# Mutating a minibinder against a lipocalin-like protein

The target is a lipocalin-like protein from Bacteriovoracales.

Target sequence: MRLSFCMITLLFFSLLSTAQAEQLKHDPEVTNYVHLDQYLGTWYEVARFKDHPFQNDCLSSKAEYSIDGKFIAVKNSCKTLSGEIKVAHALAKVKDKETNAKLKVSFVPFFNRFGLFAGDYWILDTKEDSYSLVGAPNRKFLWILSRTPVLDEAIMNDLKAKAKEQGYDLNNLIETKTWE

Starting minibinder: SLHEIFENFALRLLRKADEADEELFKEEFKEFVKDLKENGYDLSDEELKEIYDKYFEVFEEFWA

Folding the sequences together gives this model.
Amino acid sequence: MRLSFCMITLLFFSLLSTAQAEQLKHDPEVTNYVHLDQYLGTWYEVARFKDHPFQNDCLSSKAEYSIDGKFIAVKNSCKTLSGEIKVAHALAKVKDKETNAKLKVSFVPFFNRFGLFAGDYWILDTKEDSYSLVGAPNRKFLWILSRTPVLDEAIMNDLKAKAKEQGYDLNNLIETKTWE
Amino acid sequence: SLHEIFENFALRLLRKADEADEELFKEEFKEFVKDLKENGYDLSDEELKEIYDKYFEVFEEFWA
Repeated sequence: MRLSFCMITLLFFSLLSTAQAEQLKHDPEVTNYVHLDQYLGTWYEVARFKDHPFQNDCLSSKAEYSIDGKFIAVKNSCKTLSGEIKVAHALAKVKDKETNAKLKVSFVPFFNRFGLFAGDYWILDTKEDSYSLVGAPNRKFLWILSRTPVLDEAIMNDLKAKAKEQGYDLNNLIETKTWE
Repeated sequence: SLHEIFENFALRLLRKADEADEELFKEEFKEFVKDLKENGYDLSDEELKEIYDKYFEVFEEFWA
């Protein structure tokens, strides 16, 4: 006795329904509004997700943001395990003028010089003179940025809690070496 | 350095473009290849095609 055509059809519909449910997942929420003029200047990285393909050799990092016409100019500095300082330049474009919290960044990484990349830079929470919580919408990448090389532990813990609430897996988070 | 040649190409292209303009990309890519040769980097046609295709894909994504 062979399986009926109806059994196969029911299994197919079940699989399709599951795939449609997963398509309803929400993106992480960005902060309400970023004052871009106040967001410029120097940000120190105090934590990031491990295994970032472009930062694995970086013990400590900082970023410097400035206006460059219609773009934000980005200067990323990385201090490597050997003590060498590597610098990369990028351009960022604001995609969402209602919030200024969704940017696209394009750059050539030190560690993959044949590649050009465009990445999403979403500001999940910020106080422009103090801290910034930045993530990728796919939740594979996260950074905690600070105006000072050391961030207050209570603020750090609050930002970690906010990232977890947004669906970021904190098992991937490392606290990075202070920029000296 | 080689990284600087690649970076200069990418940034120059992005600053000149208002959209994903393939004619502009081709013109800038020719200058990039010239810069590579003048600095002693002689890439194969296959390597250049791979770089062209990767960079153009991201150039489109940036303006999407």

All structures and binding outcomes here are computed predictions, with no affinity measurements behind them.

1. In this binder, A10R is predicted to reduce binding. Ala10, in helix 1, rests against the target's Leu116. The mutant cannot be placed reliably on the target, but a long, charged arginine plausibly suits this nonpolar neighbor poorly. The starting design remains the baseline.

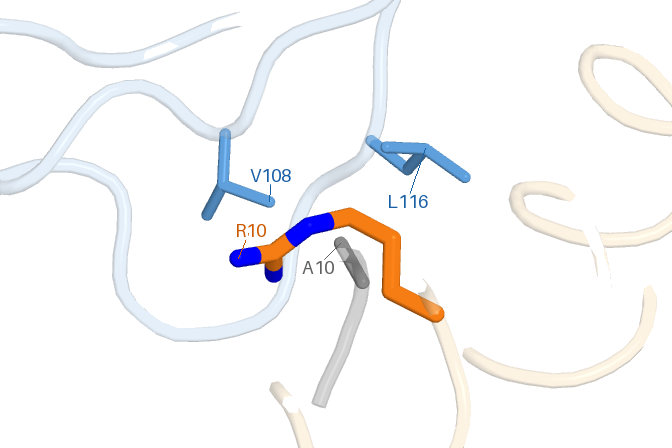
A10R near target Val108 and Leu116, with the old side chain gray, the new one orange and target residues blue. Throughout, dashed lines are the polar contacts of just the one model drawn; only those that persist from model to model count as bonds in the text.

2. H3K+Y55F, compared with the baseline, is predicted to reduce affinity sharply. His3 touches target Ala88, Val108 and Phe110 and hydrogen-bonds to the Val108 backbone, while Tyr55, in helix 3, lies against target Gly115 and Leu116. The mutant's placement is uncertain, though lysine may be a poor substitute for a ring among nonpolar residues.

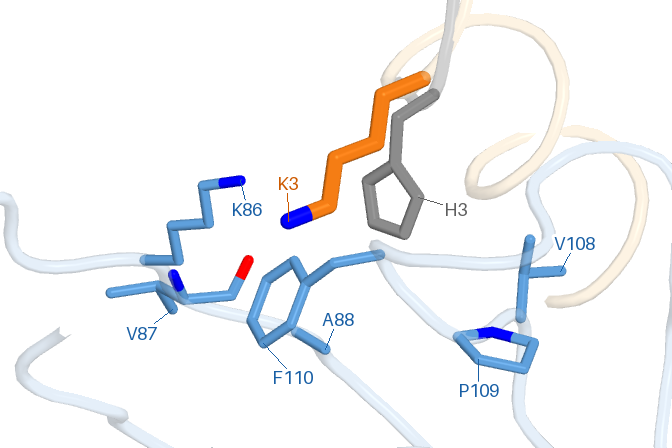
H3K, overlaid on the baseline pose, near target Ala88, Val108 and Phe110.

3. Introduced alone, Y55F is a setback for predicted binding, though a smaller one, suggesting that H3K adds harm of its own. Only a hydroxyl is removed. Tyr55 shows no hydrogen bond to the target here and the mutant has no dependable model, so the contacts leave the loss unexplained.

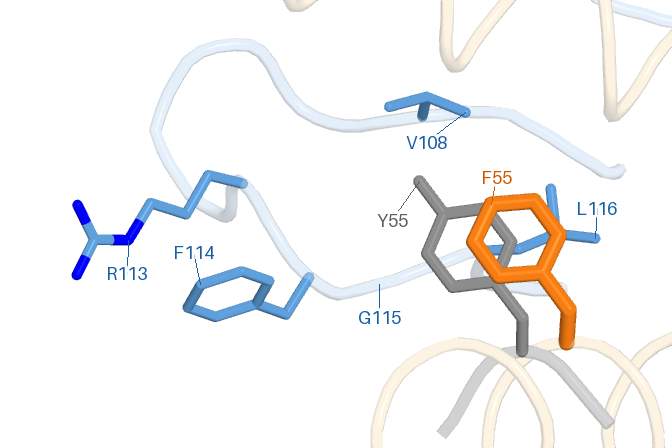
Y55F near target Gly115 and Leu116.

4. With E7P+Y55F, the modelled association seems to deteriorate. Glu7, in helix 1, touches target Ala88 and hydrogen-bonds to both the side chain and backbone of His89. Proline lacks the carboxylate and tends to distort helices. However, the binding geometry is unresolved, and Y55F is unfavorable by itself, so proline's share is unclear.

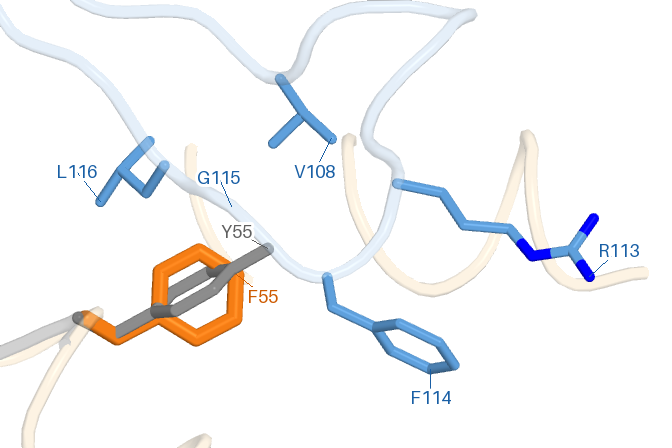
Y55F, overlaid on the baseline pose, near target Gly115 and Leu116.

5. In this binder, A10Y greatly boosts predicted binding. Tyr10 keeps alanine's contact with target Leu116 and also reaches Ser106, forming a hydrogen bond. Binder Tyr55 gains contact with target Val108, while Glu7 leaves Ala88. Unlike arginine, tyrosine offers an uncharged ring with a polar tip, which probably suits this mixed surface. The mutant becomes the baseline.

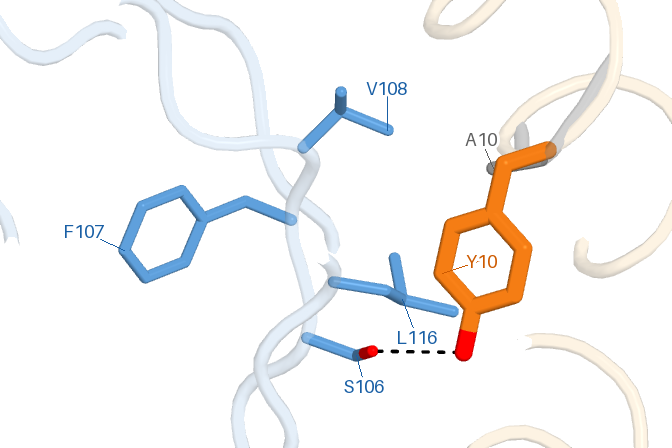
A10Y among target Ser106, Phe107, Val108 and Leu116.

6. A20G is predicted to reduce affinity relative to the new baseline. Neither residue at this binder loop position makes lasting contact with the target, yet in helix 3, Val58 loses target Phe117 and Glu61 loses Ala118. The effect appears indirect, perhaps because glycine loosens the loop.

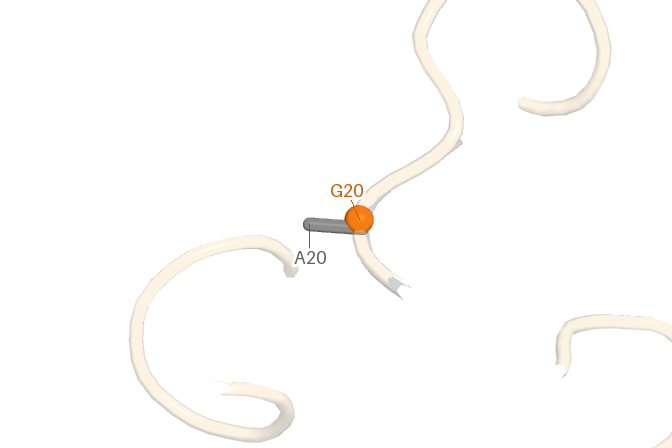
A20G, with no target residue near enough to be drawn.

7. Introduced into this binder, H3F+F62Q is a major setback for predicted binding. Phe62, in helix 3, nestles among target Phe71, Lys93, Lys104, Val105 and Ser106. Polar glutamine would probably replace that ring poorly, while Phe3 cannot make histidine's hydrogen bond to target Val108. No trustworthy complex emerges, and the two effects cannot be separated.

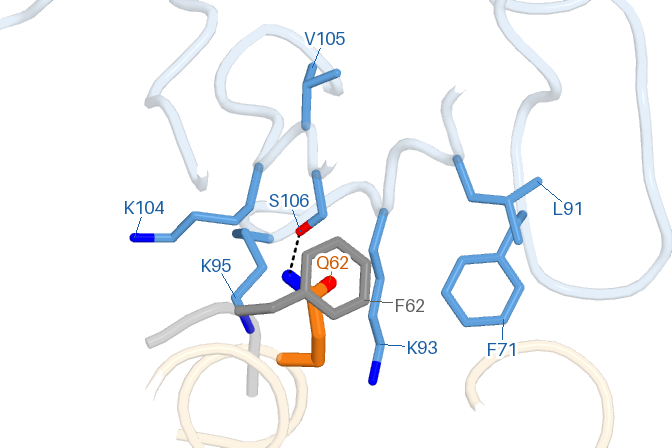
F62Q near target Phe71, Lys93, Lys104 and Ser106.

8. With F6G+L11M, the computed association deteriorates markedly. Both sites lie in helix 1. Gly6 gives up phenylalanine's contacts with target Val108 and Phe114, and Met11 keeps leucine's contacts with Ala90 and Leu91 but loses His89. Binder His3 also loses its hydrogen bond to Val108. Reduced packing and a more flexible helix may both contribute.

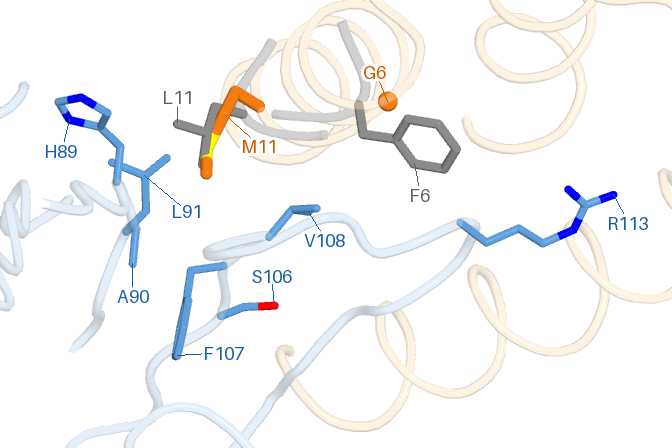
L11M and F6G near target His89, Ala90, Leu91 and Val108.

9. In this binder, E7L+F62W strongly reduces predicted binding. Leucine cannot reproduce the side-chain hydrogen bonding of Glu7 to target His89, and tryptophan may be too bulky for the site between target Phe71 and Lys104. Both explanations are tentative, since the mutant finds no convincing position on the target.

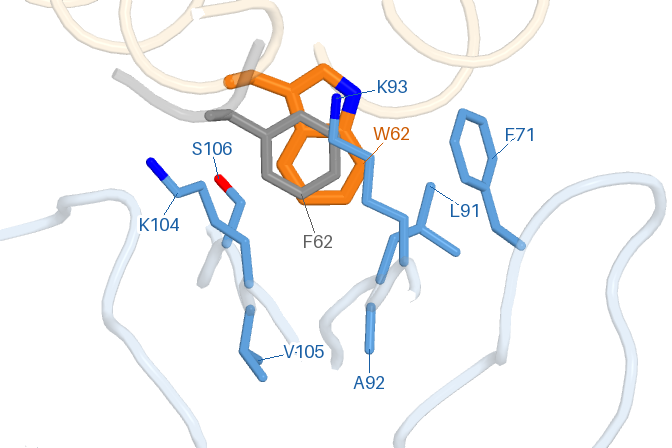
F62W near target Phe71, Lys93, Lys104 and Ser106.

10. H3F+F6A, compared with the baseline, is predicted to enhance affinity. Phe3 gives up histidine's hydrogen bond but retains target Ala88, Val108 and Phe110 and adds Arg113. Ala6 trades target Val108 and Phe114 for Phe110, which binder Leu2 now touches too. Tyr10 shifts from target Leu116 to Phe107. The smaller residue at position 6 may let helix 1 settle against this target loop, though neither mutation can be credited alone. Both enter the baseline.

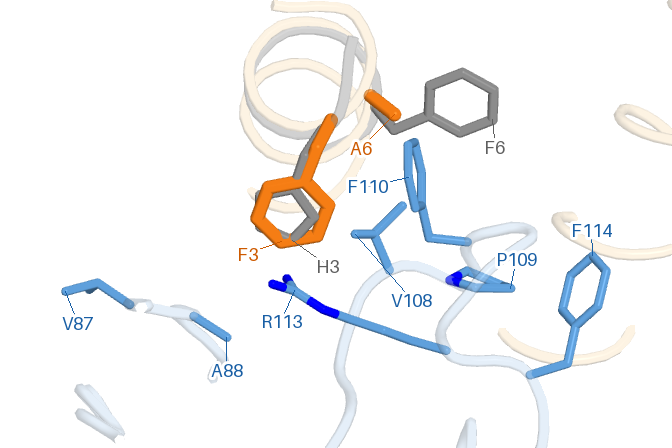
H3F and F6A near target Ala88, Val108, Phe110 and Arg113.

11. Introduced into this baseline, F3H+A6K is a large setback for predicted binding. His3 recovers its hydrogen bond to target Val108, and Lys6 bonds to the Arg113 backbone. However, binder positions 2 and 6 both lose Phe110, and Tyr10 loses Phe107 and Val108. The added polar interactions apparently fail to repay the lost nonpolar packing.

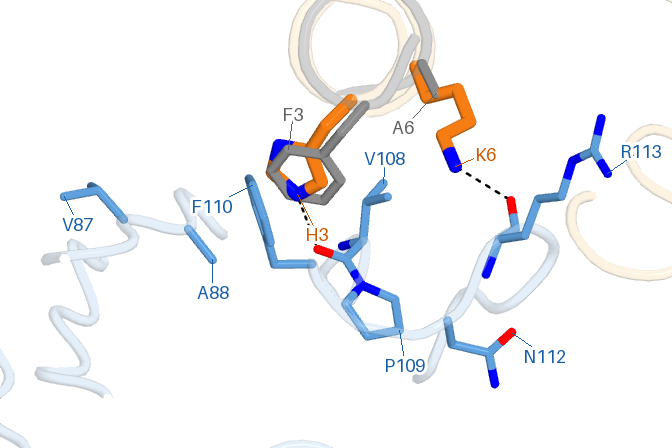
F3H and A6K near target Val108, Phe110 and Arg113.

12. With A6E+E61G, the predicted association worsens greatly. A charge replaces the methyl group facing target Phe110, and glycine removes the Glu61 side chain beside target Ala118, possibly weakening helix 3. Either could be responsible, and the complex is too uncertain to decide.

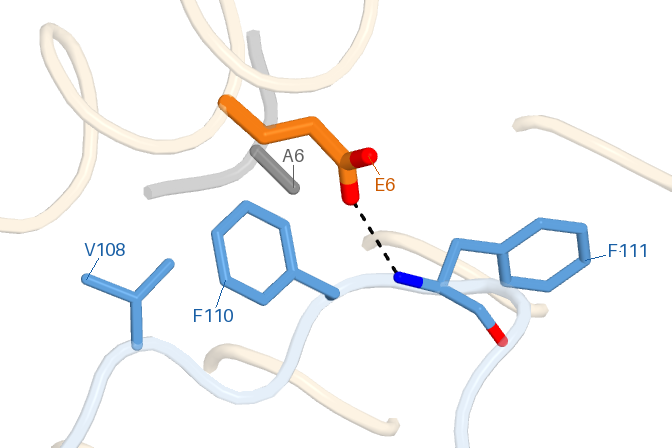
A6E near target Val108, Phe110 and Phe111.

13. In this binder, L11Q+K54L substantially reduces predicted binding. Leu11 contacts target His89 and Ala90, whereas Gln11 meets only Leu91. Lys54, in helix 3, lies against target Pro109 and Phe117, whereas Leu54 merely grazes Phe114 and Leu116. Binder Tyr55 also loses a hydrogen bond that it makes in the baseline to the Pro109 backbone. Both helices seem to sit less well.

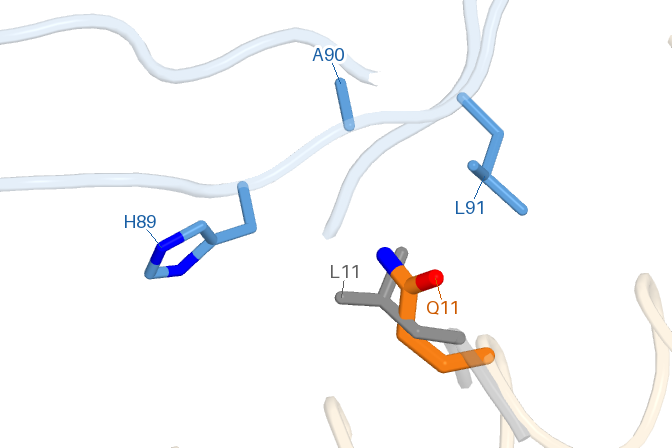
L11Q near target His89, Ala90 and Leu91.

14. L2F+R15Y is predicted to leave affinity far below the baseline. In helix 1, Phe2 meets target Arg113 instead of Phe110. Tyr15 touches target Phe71 and Leu91 but replaces arginine's salt bridge to Asp68 with a hydrogen bond. Binder Tyr55 again loses its bond to Pro109. The new contacts seem inadequate compensation for these losses.

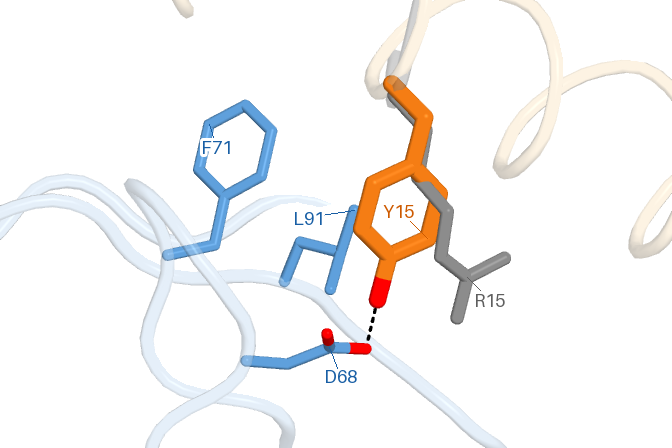
R15Y near target Asp68, Phe71 and Leu91.

15. Introduced into the present baseline, Y55F is a severe setback for predicted binding. Phenylalanine still touches target Val108 and Pro109, but the hydrogen bond to the Pro109 backbone disappears. Because only the hydroxyl is removed, this is good evidence that the bond matters in this arrangement.

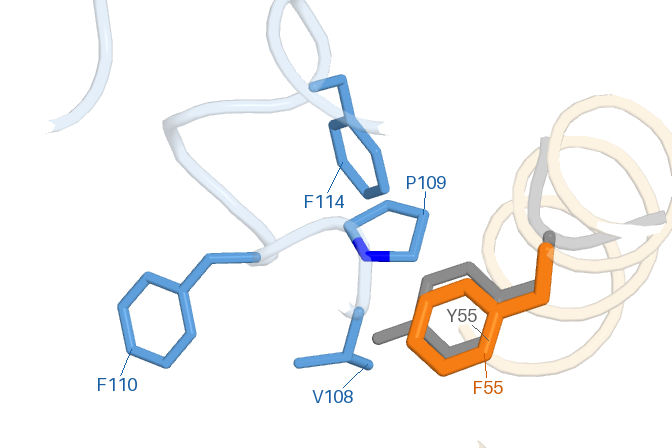
Y55F near target Val108, Pro109 and Phe110.

16. With E19D+V58N, the modelled association seems to improve. Val58 touches target Pro109 and Phe117; Asn58 keeps Pro109 and hydrogen-bonds to Ser106 and the Phe107 backbone. Binder Glu61 moves near the like-charged target Asp120, a possible cost. Loop position 19 has no persistent target contact in either form, so the asparagine's amide is the likelier source of the gain, though it is not tested alone. Both mutations are carried forward.

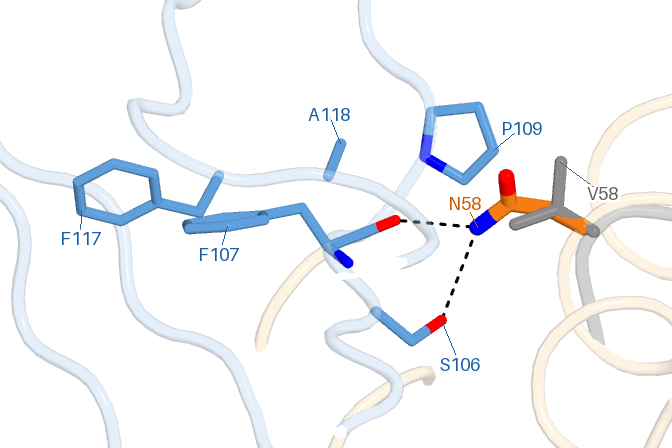
V58N near target Ser106, Phe107, Pro109 and Phe117.

17. In this binder, K54L+Y55W reduces predicted binding. Both new residues retain contact with target Pro109, and Trp55 preserves the hydrogen bond to its backbone. In helix 1, however, Phe3 and Glu7 lose target Val108. The larger ring may displace that helix, although Leu54 could also contribute. The baseline stands.

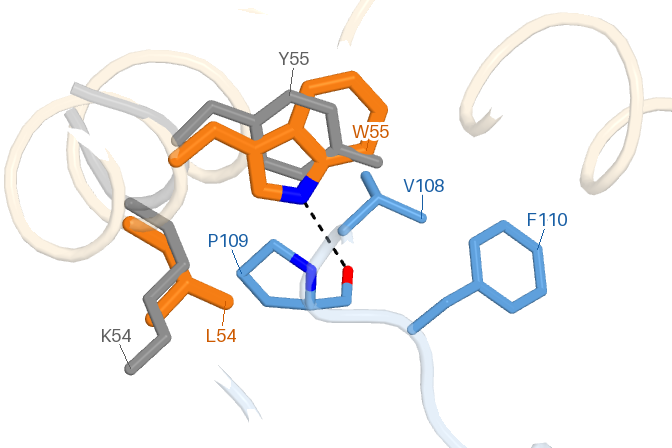
Y55W and K54L near target Val108, Pro109 and Phe110.

The best design carries H3F+F6A+A10Y+E19D+V58N. It is predicted to bind far better than the starting design, and its interface is modelled with confidence.

Final minibinder: SLFEIAENFYLRLLRKADDADEELFKEEFKEFVKDLKENGYDLSDEELKEIYDKYFENFEEFWA

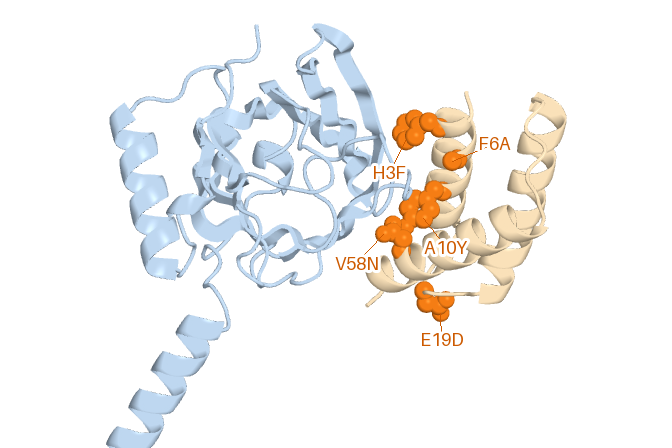
The final complex, with the target pale blue, the binder pale orange and side chains that differ from the start shown as orange spheres.

The predictions favor a binder that covers the target segment from Ser106 to Phe110 with nonpolar surface while satisfying its polar groups. In helix 1, this means phenylalanine at position 3 paired with alanine at 6, both against target Phe110, and tyrosine at 10 to reach Ser106. In helix 3, they favor tyrosine at 55 and asparagine at 58, bonding to the target backbone at Pro109 and Phe107.

Around this center, on evidence from double mutants, they favor keeping binder Glu7 at target His89, Leu11 at Ala90, Arg15 opposite Asp68, Lys54 at Pro109 and Phe62 between Phe71 and Lys104. They disfavor arginine at binder position 10, removal of the Tyr55 hydroxyl and glycine at loop position 20. Less certainly, they also disfavor charged residues at 3 or 6, glycine within the helices and tryptophan at 55 or 62.